A minibinder against a bacterial RNase E/G domain protein

The surface covered by the binder was mostly helical, with loops along its edges, and mixed exposed hydrophobic side chains with charged ones. It belonged to a bacterial RNA-binding protein AU-1/Ribonuclease E/G domain-containing protein, of which the sequence here may be a single domain.

Target sequence: MLEADSPHRLAWREWTTEATITRRKGCLDQEGIMDLVEYIKLPKVDTGMGFYFVEKTHALTAVDVNTGADTSMSAALKANIAMAKSLPRQLRLRGIGGQVIIDPAPMPKKDRRLLESVLKGAFRQDPVQTQILGWTALGLIELQRARTRAPLNL

Starting binder, 91 residues in four helices: QRRAIVRIALRAAARLLRGDDPRFDPEFAALLSQIKDPIERQEFREDVLDVILQFLYLYEELEALKERNGRVTDREIEALFDKYFRLFRRQ

Structure prediction before any mutation:
Amino acid sequence: MLEADSPHRLAWREWTTEATITRRKGCLDQEGIMDLVEYIKLPKVDTGMGFYFVEKTHALTAVDVNTGADTSMSAALKANIAMAKSLPRQLRLRGIGGQVIIDPAPMPKKDRRLLESVLKGAFRQDPVQTQILGWTALGLIELQRARTRAPLNL
Amino acid sequence: QRRAIVRIALRAAARLLRGDDPRFDPEFAALLSQIKDPIERQEFREDVLDVILQFLYLYEELEALKERNGRVTDREIEALFDKYFRLFRRQ
């Protein structure tokens, strides 16, 4: 019952029973795989409902949300929600841990609860532990995220 | 689509761990070419990379457990799969 159920469990068994495997630095530098990696090196994340920047510094990671041309309140909420849904993946792909500070697109305070709810839901699904500490006096959102192992040598 | 993402990613991860010279998977290229919207294309690419990285991290945690304890139990394997692939078990 437990042995035959999901593709990832089957693949894991095949993967682990092959000959001794040594992960090689530089294997992901091959043509094709590099195209995937190059996209995550850029700070900009385009969501279709605006975009945001993910910028790692020595002290923290900053997330800066932008609506693009439409500066309306509904565009701000859409941009912030799209950021919240996609952020856990971006932090995983980029190997980010520690303190994360989000500067959402300006929106009414009444929408803060919705944004927090979406963030909590998105990070609940993430295997890396992230605590949402809350809003600062300047309207920023503060996260504390577990540090994973050192990033893979991609 | 989810099954295809996992299948492509596992093949890529397996090649990387064997030290094979990985080429872009033909199934990945074919599926990517069918997606017209630039945002959807990028999301598909990131889905594949995300699964590759999760498998590589899973592998490293398993090797750390083997090194520390001499072996890895089925229960520990299941726990790590649940940790890293929870997103792909949801409907």

Binder helix 3 initially lay across target L36, I40, R89, R92 and L93 and reached L152, while helices 1 and 4 met the target helix bearing H8, A11, W12 and W15. All structures and binding effects were computed rather than measured, and may be mistaken. Each design was made from, and compared with, the best one so far, called the reference. Swaps always refer to binder residues.

1. With L17K, predicted affinity was essentially unaltered. Binder L17 had rested against target W15, whereas the lysine found no steady partner. The binder shifted, bringing its R15 to target I21 and its P22 to target M34, which may have offset the loss. The starting design remained the reference.

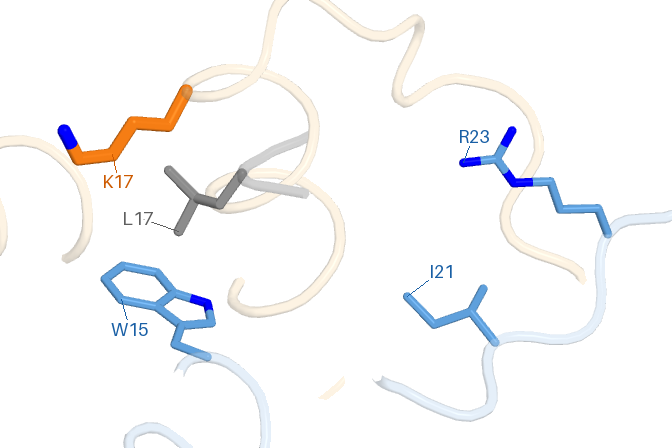
L17K beside target W15, I21 and R23, with the old side chain gray, the new one orange and target residues blue. These views use one predicted model apiece and draw its polar contacts as dashes; the description keeps to bonds found in a majority of the models.

2. E78Y made for a binder predicted to be about as good as the reference. The glutamate had formed a salt bridge with target R9, and in a shifted pose the tyrosine leaned on target H8 instead. Ring packing apparently substituted for the charge pair, and the swap was not kept.

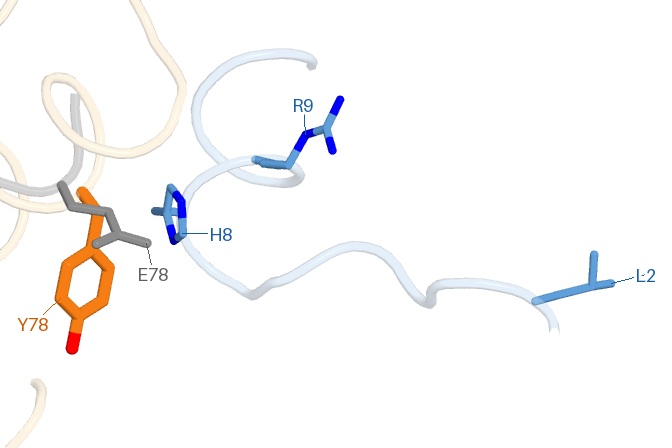
E78Y with target L2, H8 and R9.

3. The prediction placed L16T, E46R and L56M together below the reference. Binder E46 had paired with target R89 and hydrogen-bonded to Q90, binder L56 had touched target L152, and binder L16 had no steady contact. No reliable pose emerged. An arginine facing target R89 would plausibly be repelled, but that swap was not isolated, and all three were dropped.

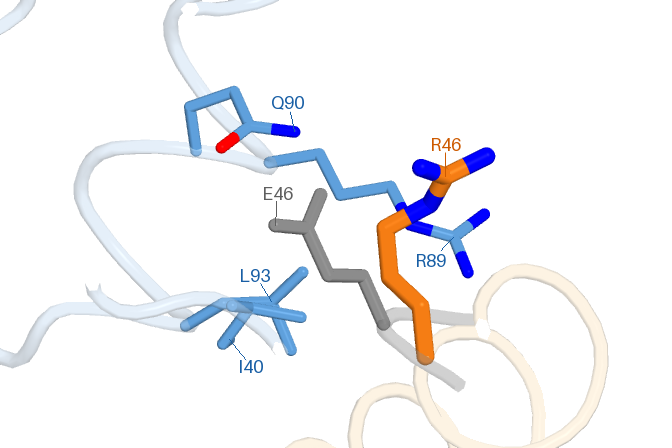
E46R with target I40, R89, Q90 and L93.

4. The combination of E46D, L49G and R89E weakened the modelled interaction and was discarded. Binder L49 had sat among target L36, I40 and L93, while the binder's own R89 only grazed target H8. The new complex could not be placed with confidence. Glycine would remove that hydrophobic packing and could loosen helix 3, and the shorter aspartate might reach target R89 less easily.

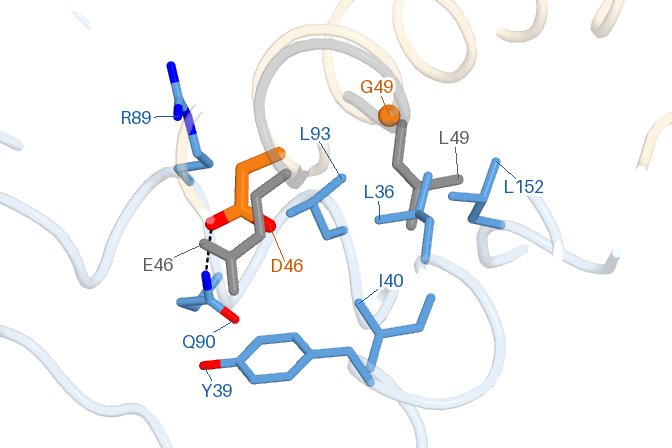
E46D and L49G with target L36, Y39, I40, R89, Q90, L93 and L152.

5. For D47N with L87M, the computed effect on binding was favorable. At binder position 47, a salt bridge to target R89 became a hydrogen bond, so a charge there seemed dispensable. The flexible methionine lay against target R92, where leucine had met Q125. Either could have helped, and both entered the new reference.

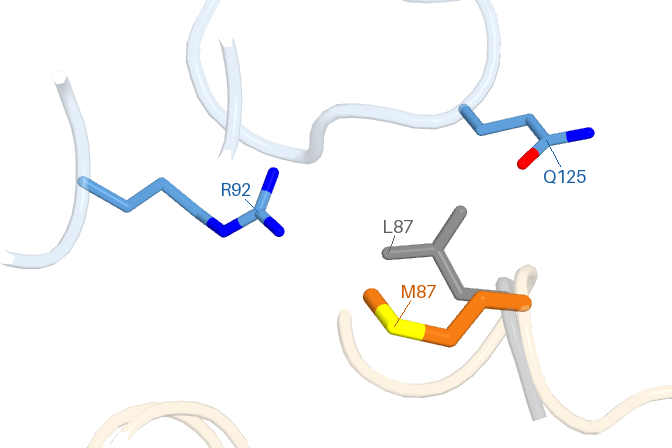
L87M with target R92 and Q125.

6. After L17V and R89F, expected affinity stayed about the same. Valine lost the leucine's contacts with target W15 and I21, and binder position 89 had no steady partner before or after. As the pose moved, binder F28 gained target G32, but binder L10 and F55 left target A11 and W15. The contacts did not explain the even result, and the reference stood.

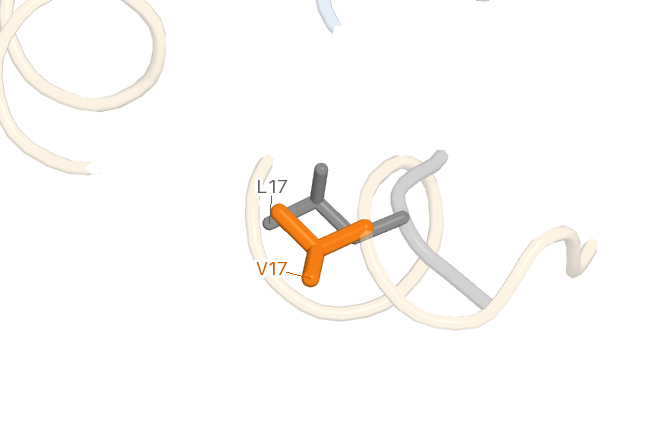
L17V, with the old binder laid onto the new pose and no target residue near enough to draw.

7. L17V, R45L and D82N gave a binder with little predicted change, and none was retained. Valine again gave up target W15 and I21, while binder position 82 stayed unengaged. The new L45 settled against target G32 and L36, where the arginine had held nothing steadily, and binder I39 lost target T47 as the pose shifted. Gains and losses may have cancelled.

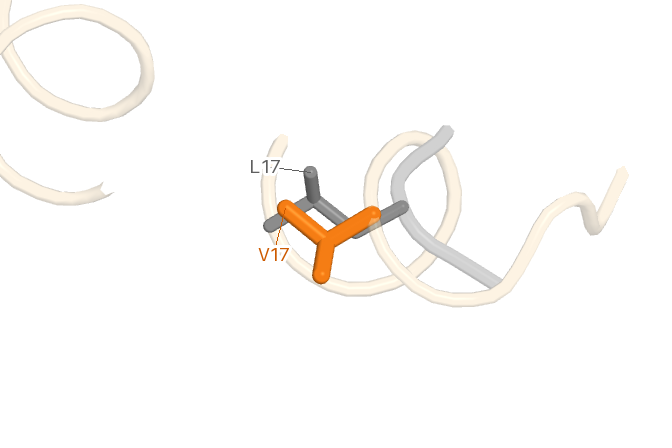
L17V after overlaying the old binder on the new pose, with no target residue in drawing range.

8. L10F, D21H and Y57R came out above the reference in predicted binding. Leucine had touched only target A11, but the broader phenylalanine spanned H8, A11 and W12. Binder R57 replaced tyrosine packing against target R149 with hydrogen bonds to the backbone of R149 and A150, a natural role for arginine beside a loop. Binder H21 made no steady contact. The credit could not be divided, and all three were carried forward.

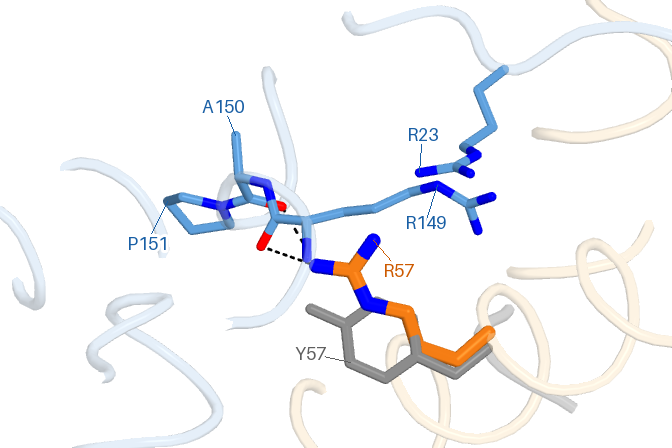
Y57R with target R23, R149, A150 and P151.

9. On its own, L17V left the modelled interaction much as it was. In this reference the leucine had no steady target contact, and neither did the valine, so there was probably little to lose. The pose shifted, bringing binder M87 against target R92 and P127, and the swap was set aside.

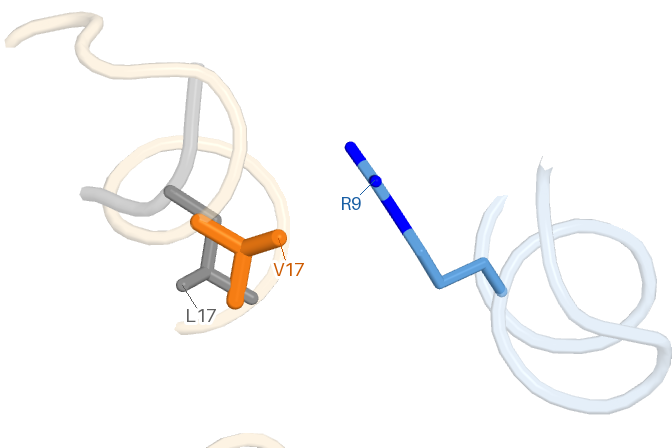
L17V near target R9, with the old binder laid onto the new pose.

10. The predicted effect of A12L, L49I, Y84L and R86D was roughly null, so the reference stayed. Isoleucine kept target L36 and L93 but lost L152, suggesting that a similar hydrophobic residue could serve at binder position 49. Binder L12, L84 and D86 had no steady partners, which cost contacts with target Q125, D126 and P127. New packing around target G32 and I33 in the shifted pose may have compensated.

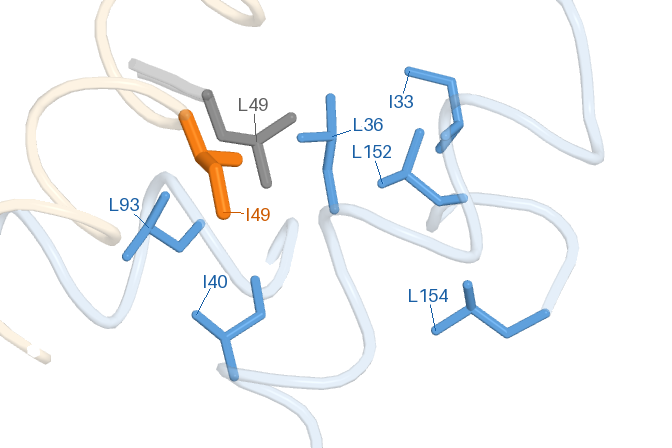
L49I with target I33, L36, I40, L93, L152 and L154.

11. With L16W, F24Y and R86S, predicted affinity was compromised, and the design was dropped. Tryptophan reached target L154, tyrosine stayed unengaged, and serine lost the arginine's hold on target Q125 and the D126 backbone. That loss had been tolerated in design 10, so it was unlikely to be the whole cause. The bulky tryptophan may have driven the accompanying shift, in which binder N47 lost its hydrogen bond to target R89.

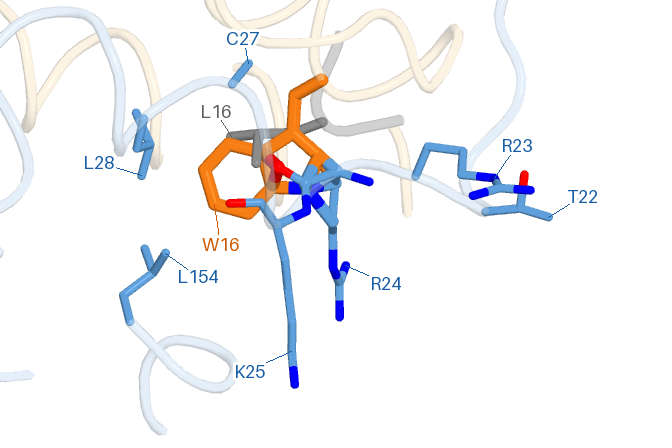
L16W with target T22, R23, R24, K25, C27, L28 and L154.

12. D20N and D50E made for a far worse predicted binder and were rejected. Binder D20 had no steady target contact, whereas D50 had lain against target R89 and formed a salt bridge with R92. There was no trustworthy new pose to inspect. Glutamate's extra methylene may have misplaced the charge, although an effect of D20N on the binder's loop could not be excluded.

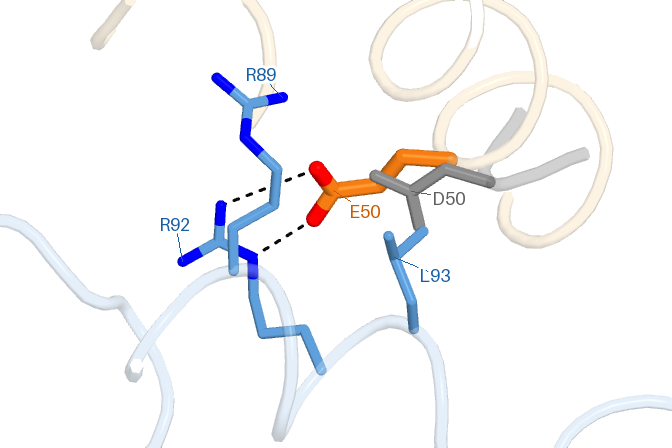
D50E with target R89, R92 and L93.

13. The calculation put R3W, F10A and P22D about level with the reference, which was retained. Alanine kept target A11 but gave up H8 and W12, the tryptophan picked up target P7, and the aspartate found no partner. Either the new packing made up for the missing ring, or binder F10 mattered less than its contacts suggested.

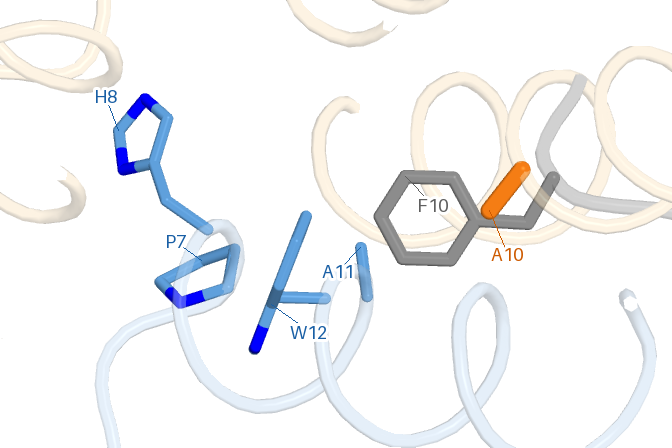
F10A with target P7, H8, A11 and W12.

14. R45L alone strengthened the predicted interaction and became the reference. The arginine had been lying against target L36, and the leucine moved onto G32, where the absence of a side chain probably allowed close nonpolar packing. The pose adjusted, bringing binder V6, A14 and L17 to target L2, W15 and W12 respectively. The same swap had brought no net gain in design 7, so its value apparently depended on the residues around it.

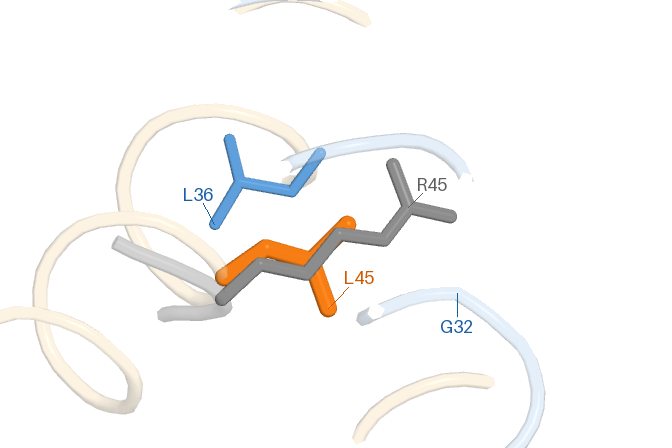
R45L with target G32 and L36.

15. For I39E, the computed effect on binding was strongly unfavorable. Isoleucine had fitted against the target's D46, T47 and G48, but glutamate merely brushed the last two. The likely cost was lost packing together with a negative charge placed near target D46. Distant contacts went too, including binder M87 with target R92, and the swap was discarded.

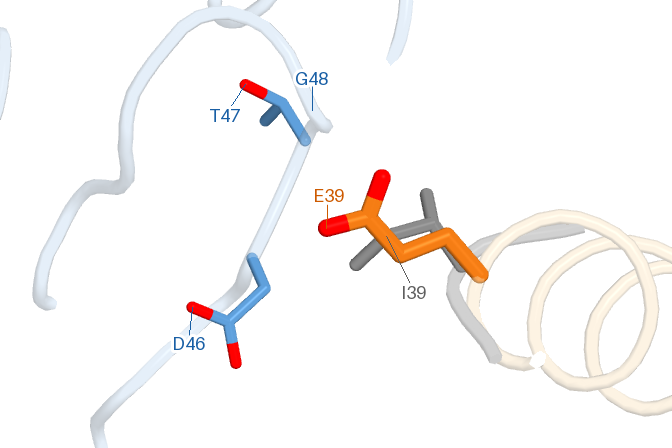
I39E with target D46, T47 and G48.

16. With A14L and L56Y, predicted affinity improved. Tyrosine kept the leucine's contact with target L152 and added L28, its larger ring bridging two stretches of the target chain. In the shifted pose, binder position 14 moved from target W15 to A11, and binder L17 took up W15. Both larger side chains may have filled space usefully, and they were carried forward together.

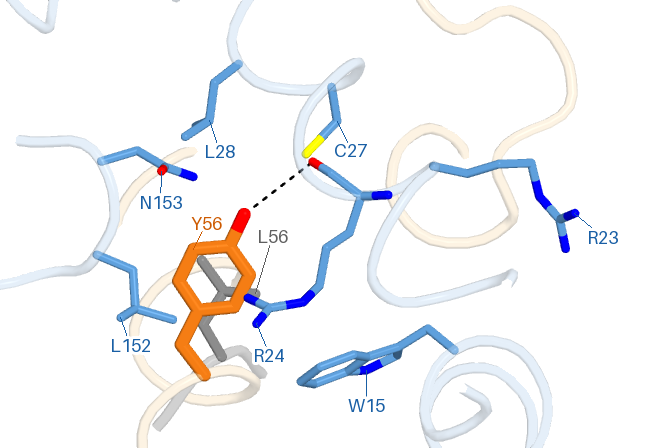
L56Y with target W15, R23, R24, C27, L28, L152 and N153.

17. L17V, I39L, I77K and R89F made for a better predicted binder, and all four joined the reference. Lysine kept the isoleucine's contact with target W12 and added W15 and a salt bridge to E18, using both its aliphatic stem and its charged tip. Binder position 89, previously free, now covered target P7, H8 and A11, though the same phenylalanine had found nothing in design 6. Binder position 17 moved from target W15 to I21, and binder L39 retained only target D46. The lysine and phenylalanine were plausible contributors, but the pose shifted and neither was tested alone.

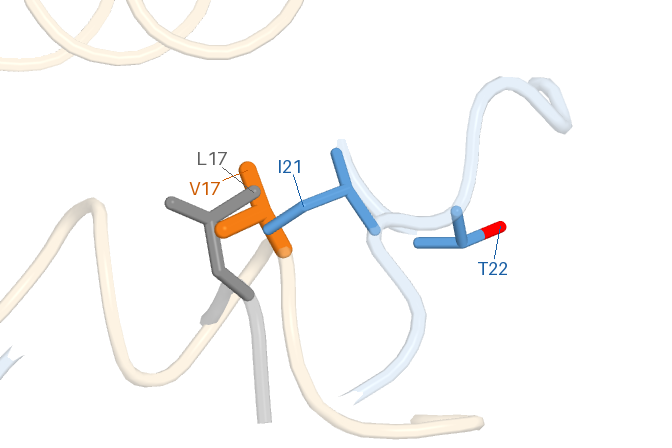
L17V near target I21 and T22, with the old binder laid onto the new pose.

18. L58S, E60M and Y84D fell below the reference in predicted binding and were not kept. Serine met target W12 where leucine had covered W15, and aspartate scarcely reached target P127, the tyrosine's former partner. Methionine gained target I21 and R149, but in the altered pose binder F10 lost target A11 and binder R11 lost its salt bridge to target E14. Reduced packing along that target helix may have outweighed the gain, since losing the P127 contact had been tolerated before.

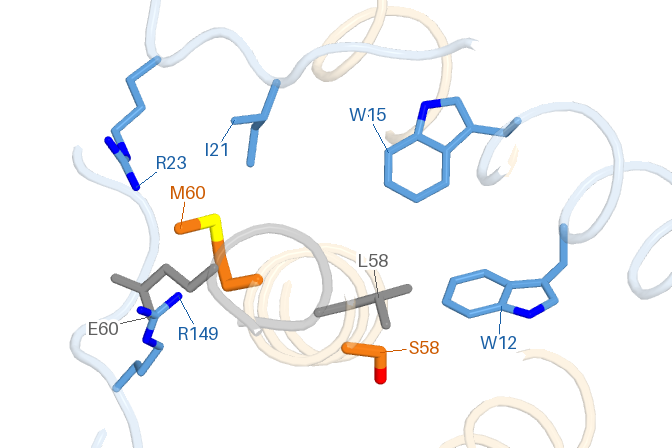
E60M and L58S with target W12, W15, I21, R23 and R149.

Design 17 was the best overall, with a confidently modelled interface and far better predicted binding than the start. It carried L10F, A14L, L17V, D21H, I39L, R45L, D47N, L56Y, Y57R, I77K, L87M and R89F.

Final sequence: QRRAIVRIAFRAALRLVRGDHPRFDPEFAALLSQIKDPLERQEFLENVLDVILQFYRLYEELEALKERNGRVTDREKEALFDKYFRMFFRQ

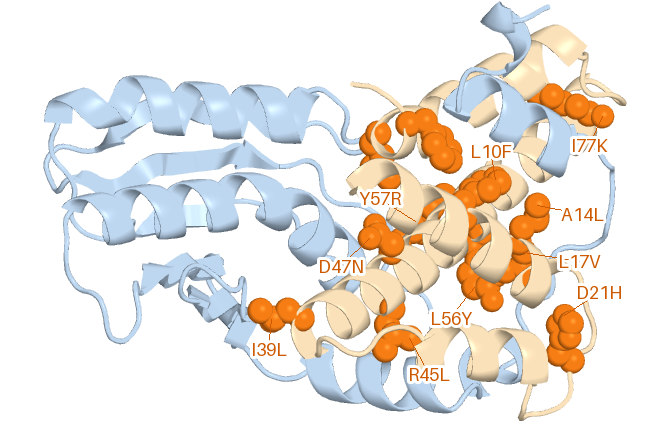
The whole final complex, with the target pale blue, the binder pale orange and side chains that differ from the start as orange spheres.

The predictions favored a binder whose helix 3 combined hydrophobic packing with well-placed acids. Binder L45, L49 and L53 covered target G32, L36, L93 and L152, while binder E46 and D50 paired with target R89 and R92. A neutral amide sufficed at binder position 47. Further along, the preferred designs had an aromatic residue at 56 against target L152 and an arginine at 57 bonding to the backbone of target R149.

On the target helix running from P7 to W15, they favored broad nonpolar cover from binder F10, L14, L58, F81 and F89, edged by salt bridges from binder R7 and R11 to target E14 and from binder K77 to target E18. Binder positions 17 and 78 tolerated the alternatives tried. The clearest thing to avoid was an acid at binder position 39, where an aliphatic side chain was preferred. Less certainly, because those swaps came in groups, the predictions also disfavored reversing or shortening binder E46, lengthening D50, stripping the hydrophobic side chain from 49 or 58, and placing tryptophan at 16.